# Minibinder variants against a DUF1795 domain-containing protein

The target was a DUF1795 domain-containing protein from Enterobacteriaceae.

Target sequence: MKINLSLCLILAALPFSSSFAQVQSVTPSEVTDKTATQYKTVQVLDGKASIALPAGFEKMSAQQITTRYATANPQPKEVWYIDTGKSVVSLAFSMPYPGKTLIDEHVPKLAAMVEKQMAAQKPVLTTKKVNGHTVSRLESAGKDVSGDGTTVHSIIQLSSFEDQLLMTTFHVSSQLKDKYYPVGEAALNSLKY

Starting binder: SLEELKRELEEAFEEVDDDSLASNFIAYALYAIDVLGDRIDEKRLKIVKEVFEEAREEVRRRQ

Predicted starting complex, target first:
């Protein structure tokens, strides 16, 4: 069976939600304010980049990253997420192999190689400009590695940040996809550095 | 073996230009070995070998 092996080169970016989603009851209070549709620019990567996120996203603490990405190596440098109980809505920033120069021209070719390695997930590869940078996105869906059968939709954005590979990965559970997939796309389109 | 593959990748990594596409493919392959660690199996090892072959092909194109 190959499904759980499908993300071998990006396993570090997958949230593992069995501890994350199930152990906390959230306050029953609802956000009644229309500000949930208004995006606020936040600083990421030690203030070296910015991204626009709507209300509800929280920065994950270092302890939470250690726990929730325990099987990742290296773990993401920074994660923003919405606490949704069992469901996944997260945006993770990873630099998997610092120390080698990646120029914008290389990004689509690196992404094509990643696409071949992900063939079992039937990813859709696109390349575009985001705030002056050439970025490539691999969009796919797969079952949650935790084994609860939930489908998780992913956008993996590859770009050059400070001449190194930056992976900016958006994950969303199927039941929240209609609401949050456009949010993830907008956030990725807003990445600036 | 995995250790021999890793050594070959590390040697190739030192021989290629830092700003080459091949260096990024080799870095990606080494990253995959690091991420998988003891969990690497035959299917995943095949993926790493394919990435390394892509790097070798890129080096040959530049000659």
């Amino acid at each position: 069976m190959k499904i759980n092996l499908s993300l071998c080169l990006i396993l570090a970016a997958l949230p593992f939600s069995s501890s994350f989603a199930q152990v906390q009851s959230v306050t029953p209070s609802e956000v009644t304010d229309k500000t949930a549709t208004q995006y606020k620019t936040v600083q990421v990567l030690d203030g070296k980049a910015s991204i626009a996120l709507p209300a509800g996203f929280e920065k994950m603490s270092a302890q939470q990253i250690t726990t929730r990405y325990a099987t990742a190596n290296p773990q993401p440098k920074e994660v923003w997420y919405i606490d949704t109980g069992k469901s996944v809505v997260s945006l993770a920033f990873s630099m998997p192999y610092p120390g080698k120069t990646l120029i914008d021209e290389h990004v689509p070719k690196l992404a094509a190689m990643v696409e071949k390695q992900m063939a079992a997930q039937k990813p859709v590869l696109t390349t575009k400009k985001v705030n002056g940078h050439t970025v490539s996105r691999l969009e796919s869906a797969g079952k949650d590695v935790s084994g609860d059968g939930t489908t998780v939709h992913s956008i993996i954005q590859l770009s050059s940040f400070e001449d190194q590979l930056l992976m900016t990965t958006f994950h969303v559970s199927s039941q929240l996809k209609d609401k949050y997939y456009p949010v993830g796309e907008a956030a990725l389109n807003s990445l600036k550095y | 073996s995995l250790e021999e593959l890793k050594r070959e990748l590390e040697e190739a990594f030192e021989e290629v230009d830092d700003d080459s596409l091949a260096s990024n493919f080799i870095a990606y392959a080494l990253y995959a070995i690091d991420v998988l660690g003891d969990r690497i199996d035959e299917k995943r090892l095949k993926i790493v070998k394919e990435v390394f072959e892509e790097a070798r092909e890129e080096v040959r194109r530049r000659q």

All structures and binding outcomes here were predicted by a model, and experiments might show otherwise.

## N24Y/Y28F

The N24Y/Y28F variant's predicted binding paralleled that of the starting design, which remained the incumbent. On binder helix 2, Asn24 had hydrogen-bonded to target Tyr97 and the Thr101 backbone. Tyr24 bonded instead to target Gln164 and the Lys100 backbone. Binder Phe28 kept target Leu9, Tyr97 and Met113 as neighbours but traded Val114 for Gln117. The pose shifted, and gains and losses may have cancelled.

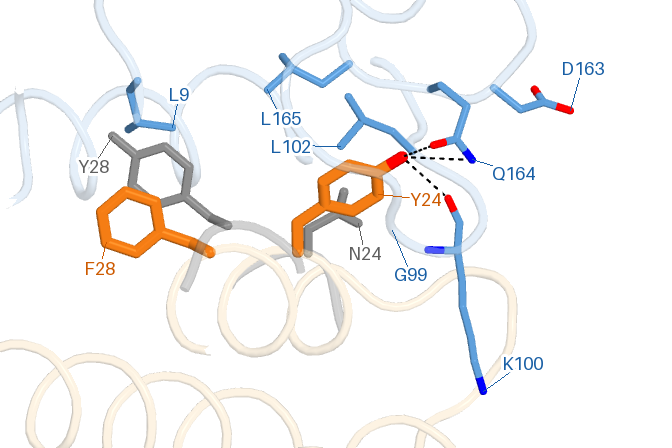
N24Y/Y28F, with old side chains in gray, new ones in orange and target residues, including Leu9, Lys100 and Gln164, in blue. Throughout, dashed lines are the polar contacts of just the one model drawn; the text goes by what most predictions agree on, which may be fewer bonds.

## D41L

The D41L variant was set against the incumbent, and its predicted binding was far inferior. Asp41, in the loop before binder helix 3, had only grazed target Leu5, yet the variant could not be placed reliably. The contacts did not explain this, though the loop may have needed aspartate to hold its shape.

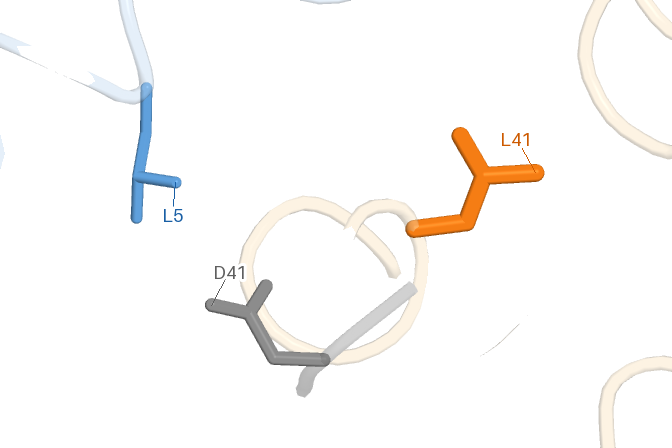
D41L laid onto the earlier design's pose, beside target Leu5.

## F25Y

By the model's reckoning, F25Y was a stronger binder than the incumbent and took its place. On binder helix 2, Phe25 had rested against target Lys109, Leu110 and Met113. Tyr25 kept Leu110 and Met113, while binder Asn24 lost its hydrogen bond to target Tyr97. No new contact accounted for the gain, but a hydroxyl may suit the exposed edge of this hydrophobic patch.

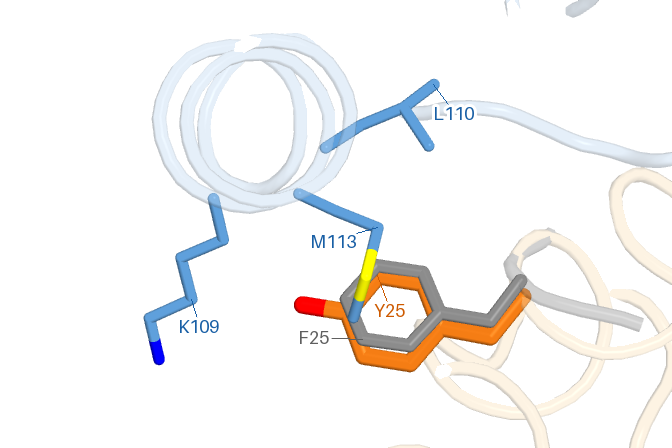
F25Y with target Lys109, Leu110 and Met113.

## R44Y

The R44Y variant's modelled binding matched the incumbent's, and it was not kept. Arg44, on binder helix 3, had no lasting target contact in the incumbent, whereas Tyr44 lay against target Met113 and Gln117. Binder Asn24 regained its bond to target Tyr97, but binder Tyr31 and Glu54 drew away from Tyr97 and Met113 respectively, perhaps offsetting any benefit.

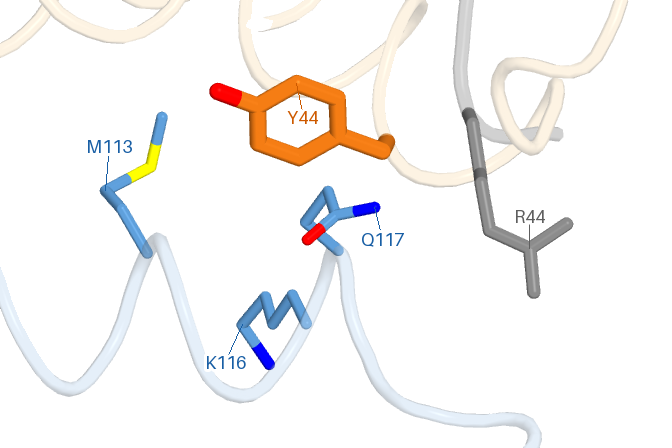
R44Y near target Met113, Lys116 and Gln117, with the old binder laid onto the new pose.

## Y31N/R39W/I47T

Set against the incumbent, Y31N/R39W/I47T was predicted to bind far more weakly. Tyr31 on binder helix 2 had nestled against target Pro74, Pro96 and Tyr97, and Ile47 on helix 3 against target Gln117. The binder's loop residue Arg39 had no consistent partner. No dependable pose emerged. Shrinking the contacting side chains to small polar ones was a plausible cause, but no replacement was tested alone.

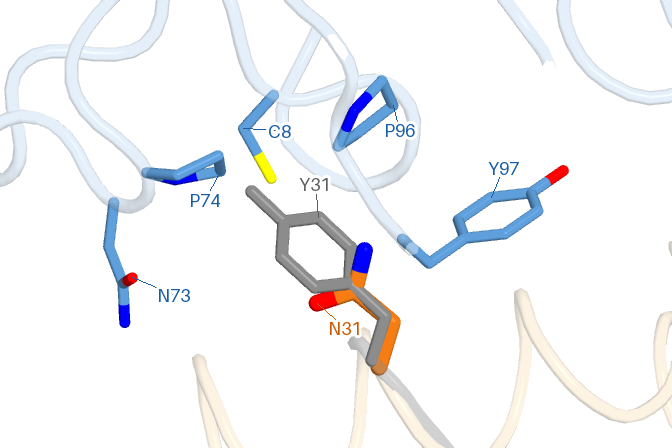
Y31N laid onto the earlier pose, with target Pro74, Pro96 and Tyr97.

## Y28N

The model judged Y28N a far weaker binder than the incumbent. From the middle of binder helix 2, Tyr28 had reached target Leu9, Ile10, Tyr97, Met113, Val114 and Gln117. With asparagine, the binder's placement became uncertain. A short amide probably could not fill this largely hydrophobic site.

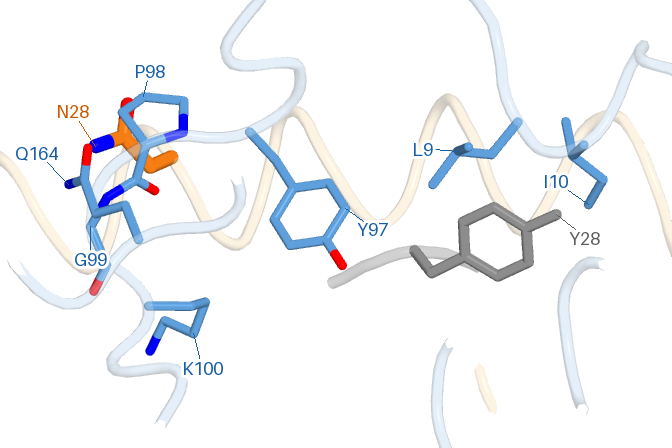
Y28N superimposed on the earlier pose, with target Leu9, Ile10 and Tyr97.

## E54Y

The E54Y variant's predicted binding fell far short of the incumbent's. Glu54 on binder helix 3 had formed a salt bridge with target Lys116 and leaned on Met113. The variant had no trustworthy pose. Tyrosine lacks the negative charge, which suggested that the pairing helped position this helix.

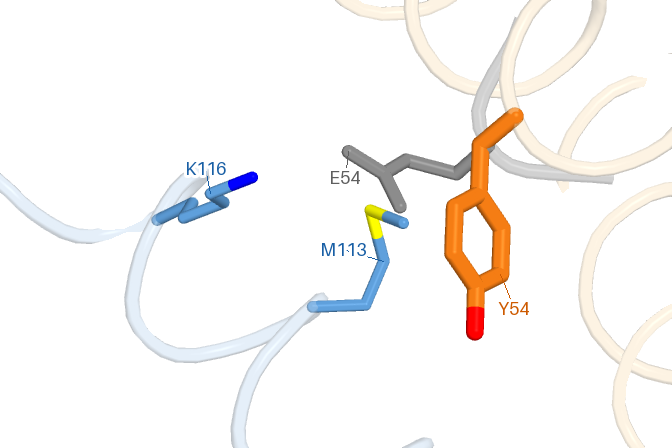
E54Y laid onto the earlier pose, beside target Met113 and Lys116.

## R44L

Compared with the incumbent, R44L was far inferior in computed binding. Binder Arg44 had held no steady partner on the target, yet leucine left the model without a convincing complex. Since tyrosine had been tolerated here, loss of charge alone was an unlikely cause, and the contacts offered no other.

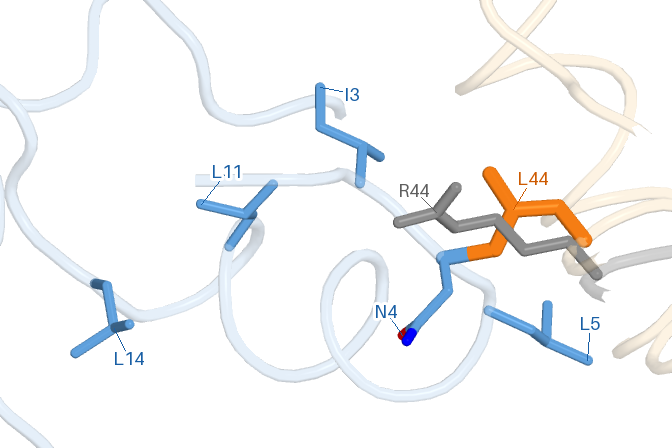
R44L with target Ile3, Asn4, Leu5, Leu11 and Leu14.

## F13Y/V35F

By the model's estimate, F13Y/V35F bound more strongly than the incumbent, and it was carried forward. Tyr13 on binder helix 1 lay against target Lys100, as phenylalanine had. On helix 2, Val35 had touched target Cys8, while the larger Phe35 reached Leu7, Ile10 and Ala13. The pose moved, and target Tyr97 engaged binder Asn24 while losing Tyr31. Added hydrophobic contact may have helped, but neither replacement could be credited alone.

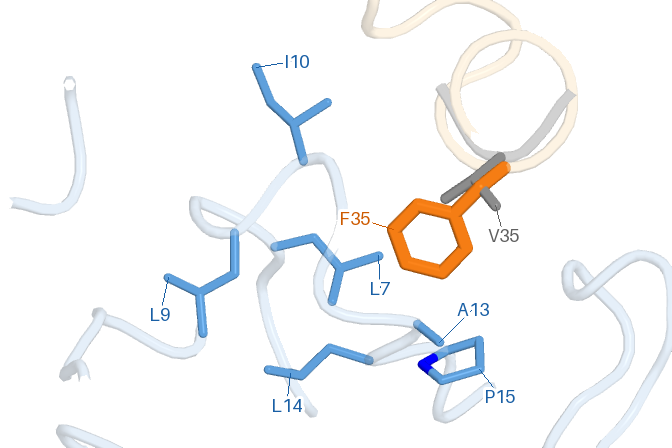
V35F near target Leu7, Ile10 and Ala13, with the old binder laid onto the new pose.

## R44N/V51L

The R44N/V51L variant's predicted binding paralleled the incumbent's, so neither replacement was retained. On binder helix 3, Arg44 had brushed target Leu7 and Gln121, and Asn44 found no regular partner. Leu51 kept valine's contact with target Met113 but not with Gln117, which hydrogen-bonded to binder Tyr28 in the altered pose. The exchange appeared roughly even.

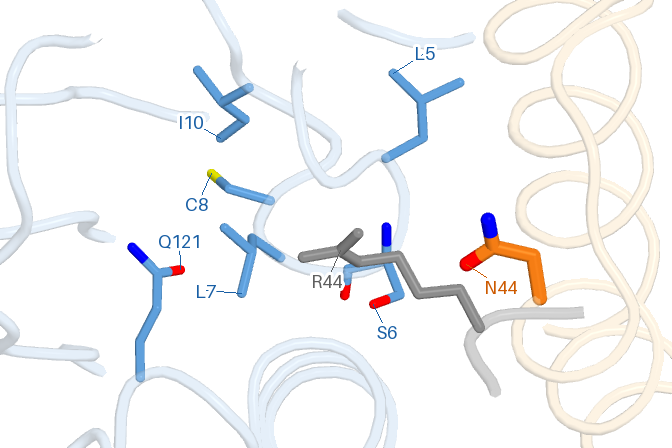
R44N with target residues including Leu5, Leu7 and Gln121.

## K43H

The K43H variant was set against the incumbent, and its modelled binding was inferior. Neither lysine nor histidine at this site on binder helix 3 made sustained contact with the target, so the interface left the decline unexplained.

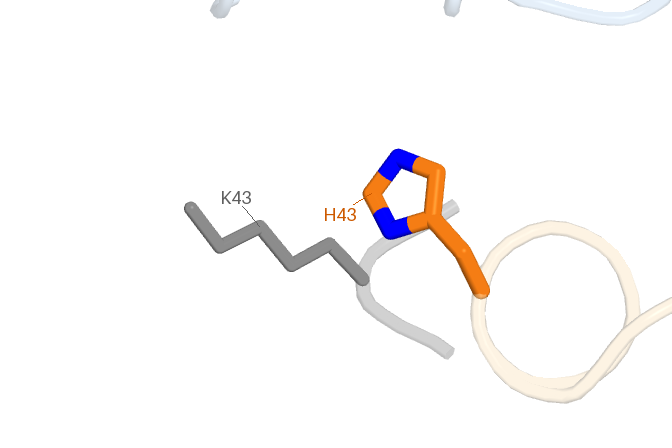
K43H, with no target residue near enough to draw.

## Y13F/D18K

By the model's reckoning, Y13F/D18K was a far weaker binder than the incumbent. Binder Tyr13 had rested on target Lys100. Asp18, in the binder's first loop, had formed a salt bridge with that lysine and a backbone-to-backbone hydrogen bond with target Thr101. The variant could not be positioned with confidence. Earlier designs had accommodated Phe13, so repulsion between the lysines was the likelier cause, although D18K was not isolated.

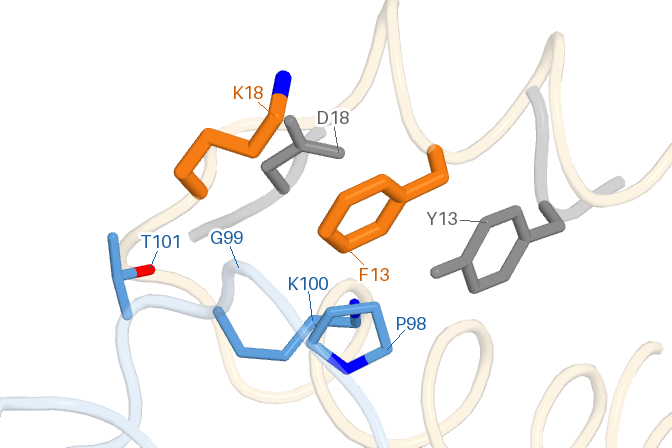
Y13F/D18K with target Pro98, Gly99, Lys100 and Thr101.

## A32I/F35V/V51L

The A32I/F35V/V51L variant far outperformed the incumbent in predicted binding and succeeded it. On binder helix 2, Ile32 only skimmed target Gln117, as alanine had. Restoring Val35 exchanged target Leu7, Ile10 and Ala13 for Asn73. On helix 3, Leu51 kept target Met113 and released Gln117.

As the binder resettled, its Val16 backbone hydrogen-bonded to target Lys100, its Tyr28 reached target Leu110, and its Tyr31 traded target Pro74 for Leu9. Binder Asn24 parted from target Tyr97. The gain may have come from this overall fit, and it could not be assigned to one replacement.

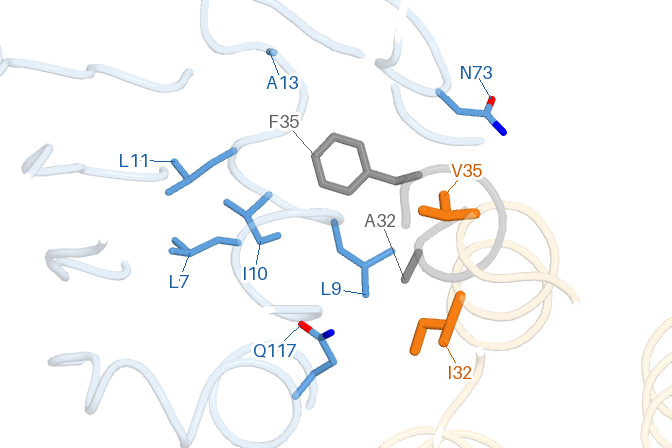
A32I/F35V with target residues including Leu7, Ile10, Asn73 and Gln117.

## Y28M

Weighed against the incumbent, Y28M was inferior in predicted binding. Binder Tyr28 had covered target Leu110, Met113 and Val114. Met28 gained target Tyr97 but lost Met113, and binder Ile47 and Glu50 lost target Lys116 and Met113 respectively. Despite new contacts at binder Asn24 and Tyr31, a flexible hydrophobic chain seemed only a partial substitute for the ring.

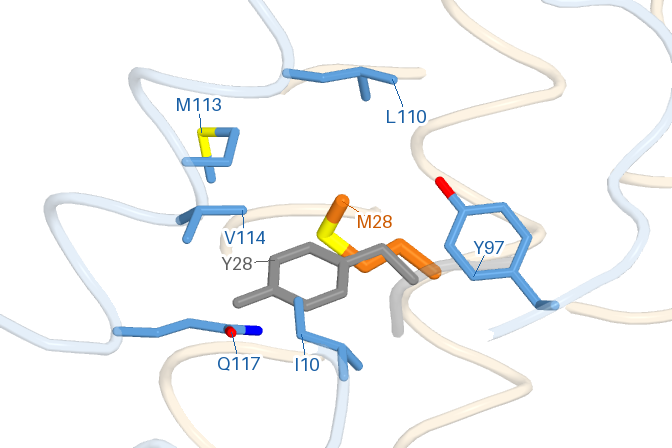
Y28M with target Tyr97, Leu110, Met113 and Val114.

## R44P

The model rated R44P a weaker binder than the incumbent. Binder Arg44 had by now settled against target Gln117, a contact that proline did not keep. The hydrogen bond from binder Val16 to target Lys100 also disappeared. Proline has no backbone amide hydrogen and may have distorted the start of helix 3.

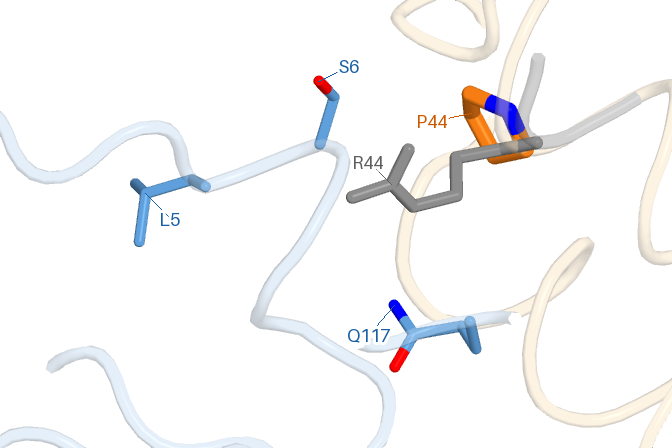
R44P with target Leu5, Ser6 and Gln117.

## K43H on the A32I/F35V/V51L background

This K43H variant's predicted binding outperformed the incumbent's, and it became the new incumbent. Binder Lys43 had lacked a stable partner, whereas His43 hydrogen-bonded to the target backbone at Lys116 and Gln117. The same replacement had been unfavourable earlier, so the intervening change of pose had probably brought these backbone groups within reach.

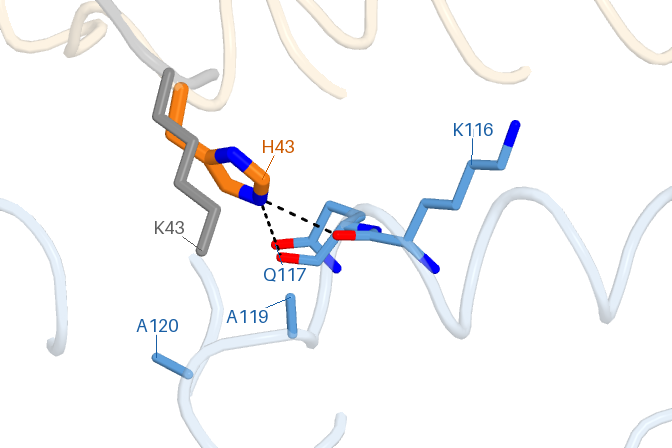
K43H with target Lys116, Gln117, Ala119 and Ala120.

## Y13D

Set against the incumbent, Y13D was indistinguishable in predicted binding and was not adopted. Binder Tyr13 had lain along target Lys100 and bonded to it through its own backbone. Asp13 formed a salt bridge with that lysine instead, and binder Ser23 gained a hydrogen bond to it. Charge pairing apparently made up for the lost ring.

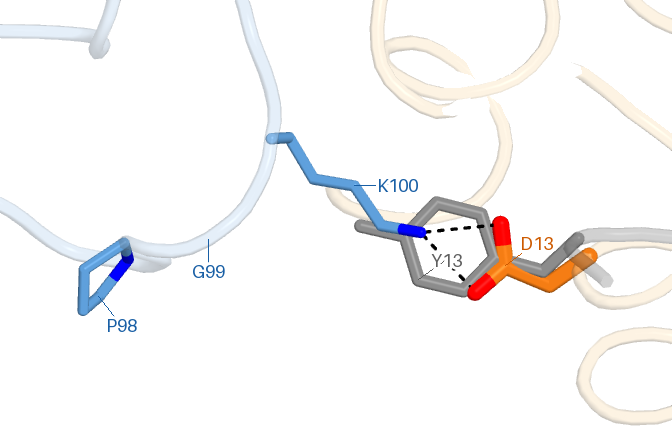
Y13D with target Pro98, Gly99 and Lys100.

## Y31R

By the model's reckoning, Y31R was about as good a binder as the incumbent, which stayed. Binder Tyr31 had hydrogen-bonded to the backbone of target Asn73 and sat against Pro96 and Tyr97. Arg31 bonded to Asn73 and the Pro96 backbone while still touching Tyr97. Its long chain and polar tip seemed to do much the same job.

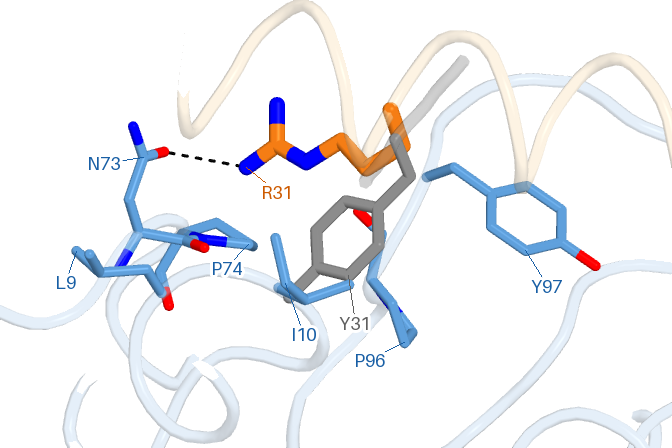
Y31R with target Asn73, Pro74, Pro96 and Tyr97.

## The final design: F13Y/F25Y/A32I/K43H/L51 background

The best design was the later K43H variant, which carried F13Y/F25Y/A32I/K43H/V51L relative to the start. It was predicted to bind far better than the starting design, with a confidently modelled interface.

Final binder: SLEELKRELEEAYEEVDDDSLASNYIAYALYIIDVLGDRIDEHRLKIVKELFEEAREEVRRRQ

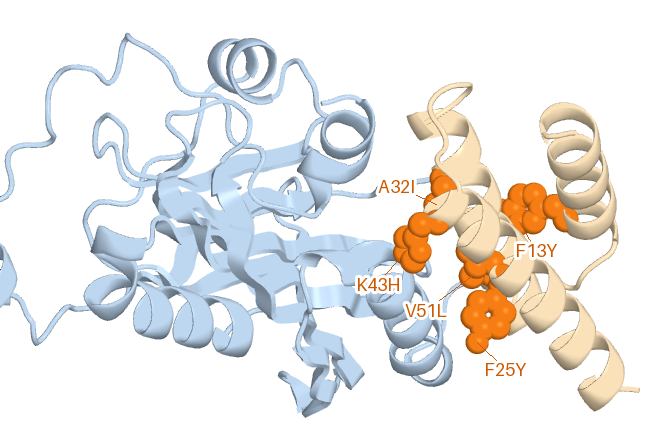
The final complex, with the target pale blue, the binder pale orange and side chains that differ from the start as orange spheres.

## What the target wanted from a binder

The predictions favoured aromatic side chains on binder helix 2, facing target Tyr97, Leu110, Met113 and Val114. Tyrosine was preferred to phenylalanine at binder position 25. Position 28 did best with a ring, worse with methionine and far worse with asparagine. Position 31 accepted tyrosine or arginine, both long and able to hydrogen-bond.

Around that core, the favoured designs met target Lys100 with binder Asp18 and either tyrosine or aspartate at position 13. They met target Lys116 with a helix 3 glutamate, initially Glu54 and finally Glu50. Binder Ile32, Val35 and Leu51 were favoured as a set, and His43 helped only where it reached the target backbone.

The predictions argued against small polar residues in the aromatic core, tyrosine in place of salt-bridging Glu54 and, less certainly, a positive charge at binder position 18. They also disfavoured leucine at binder position 41 and leucine or proline at 44, even though those sites made little contact with the target.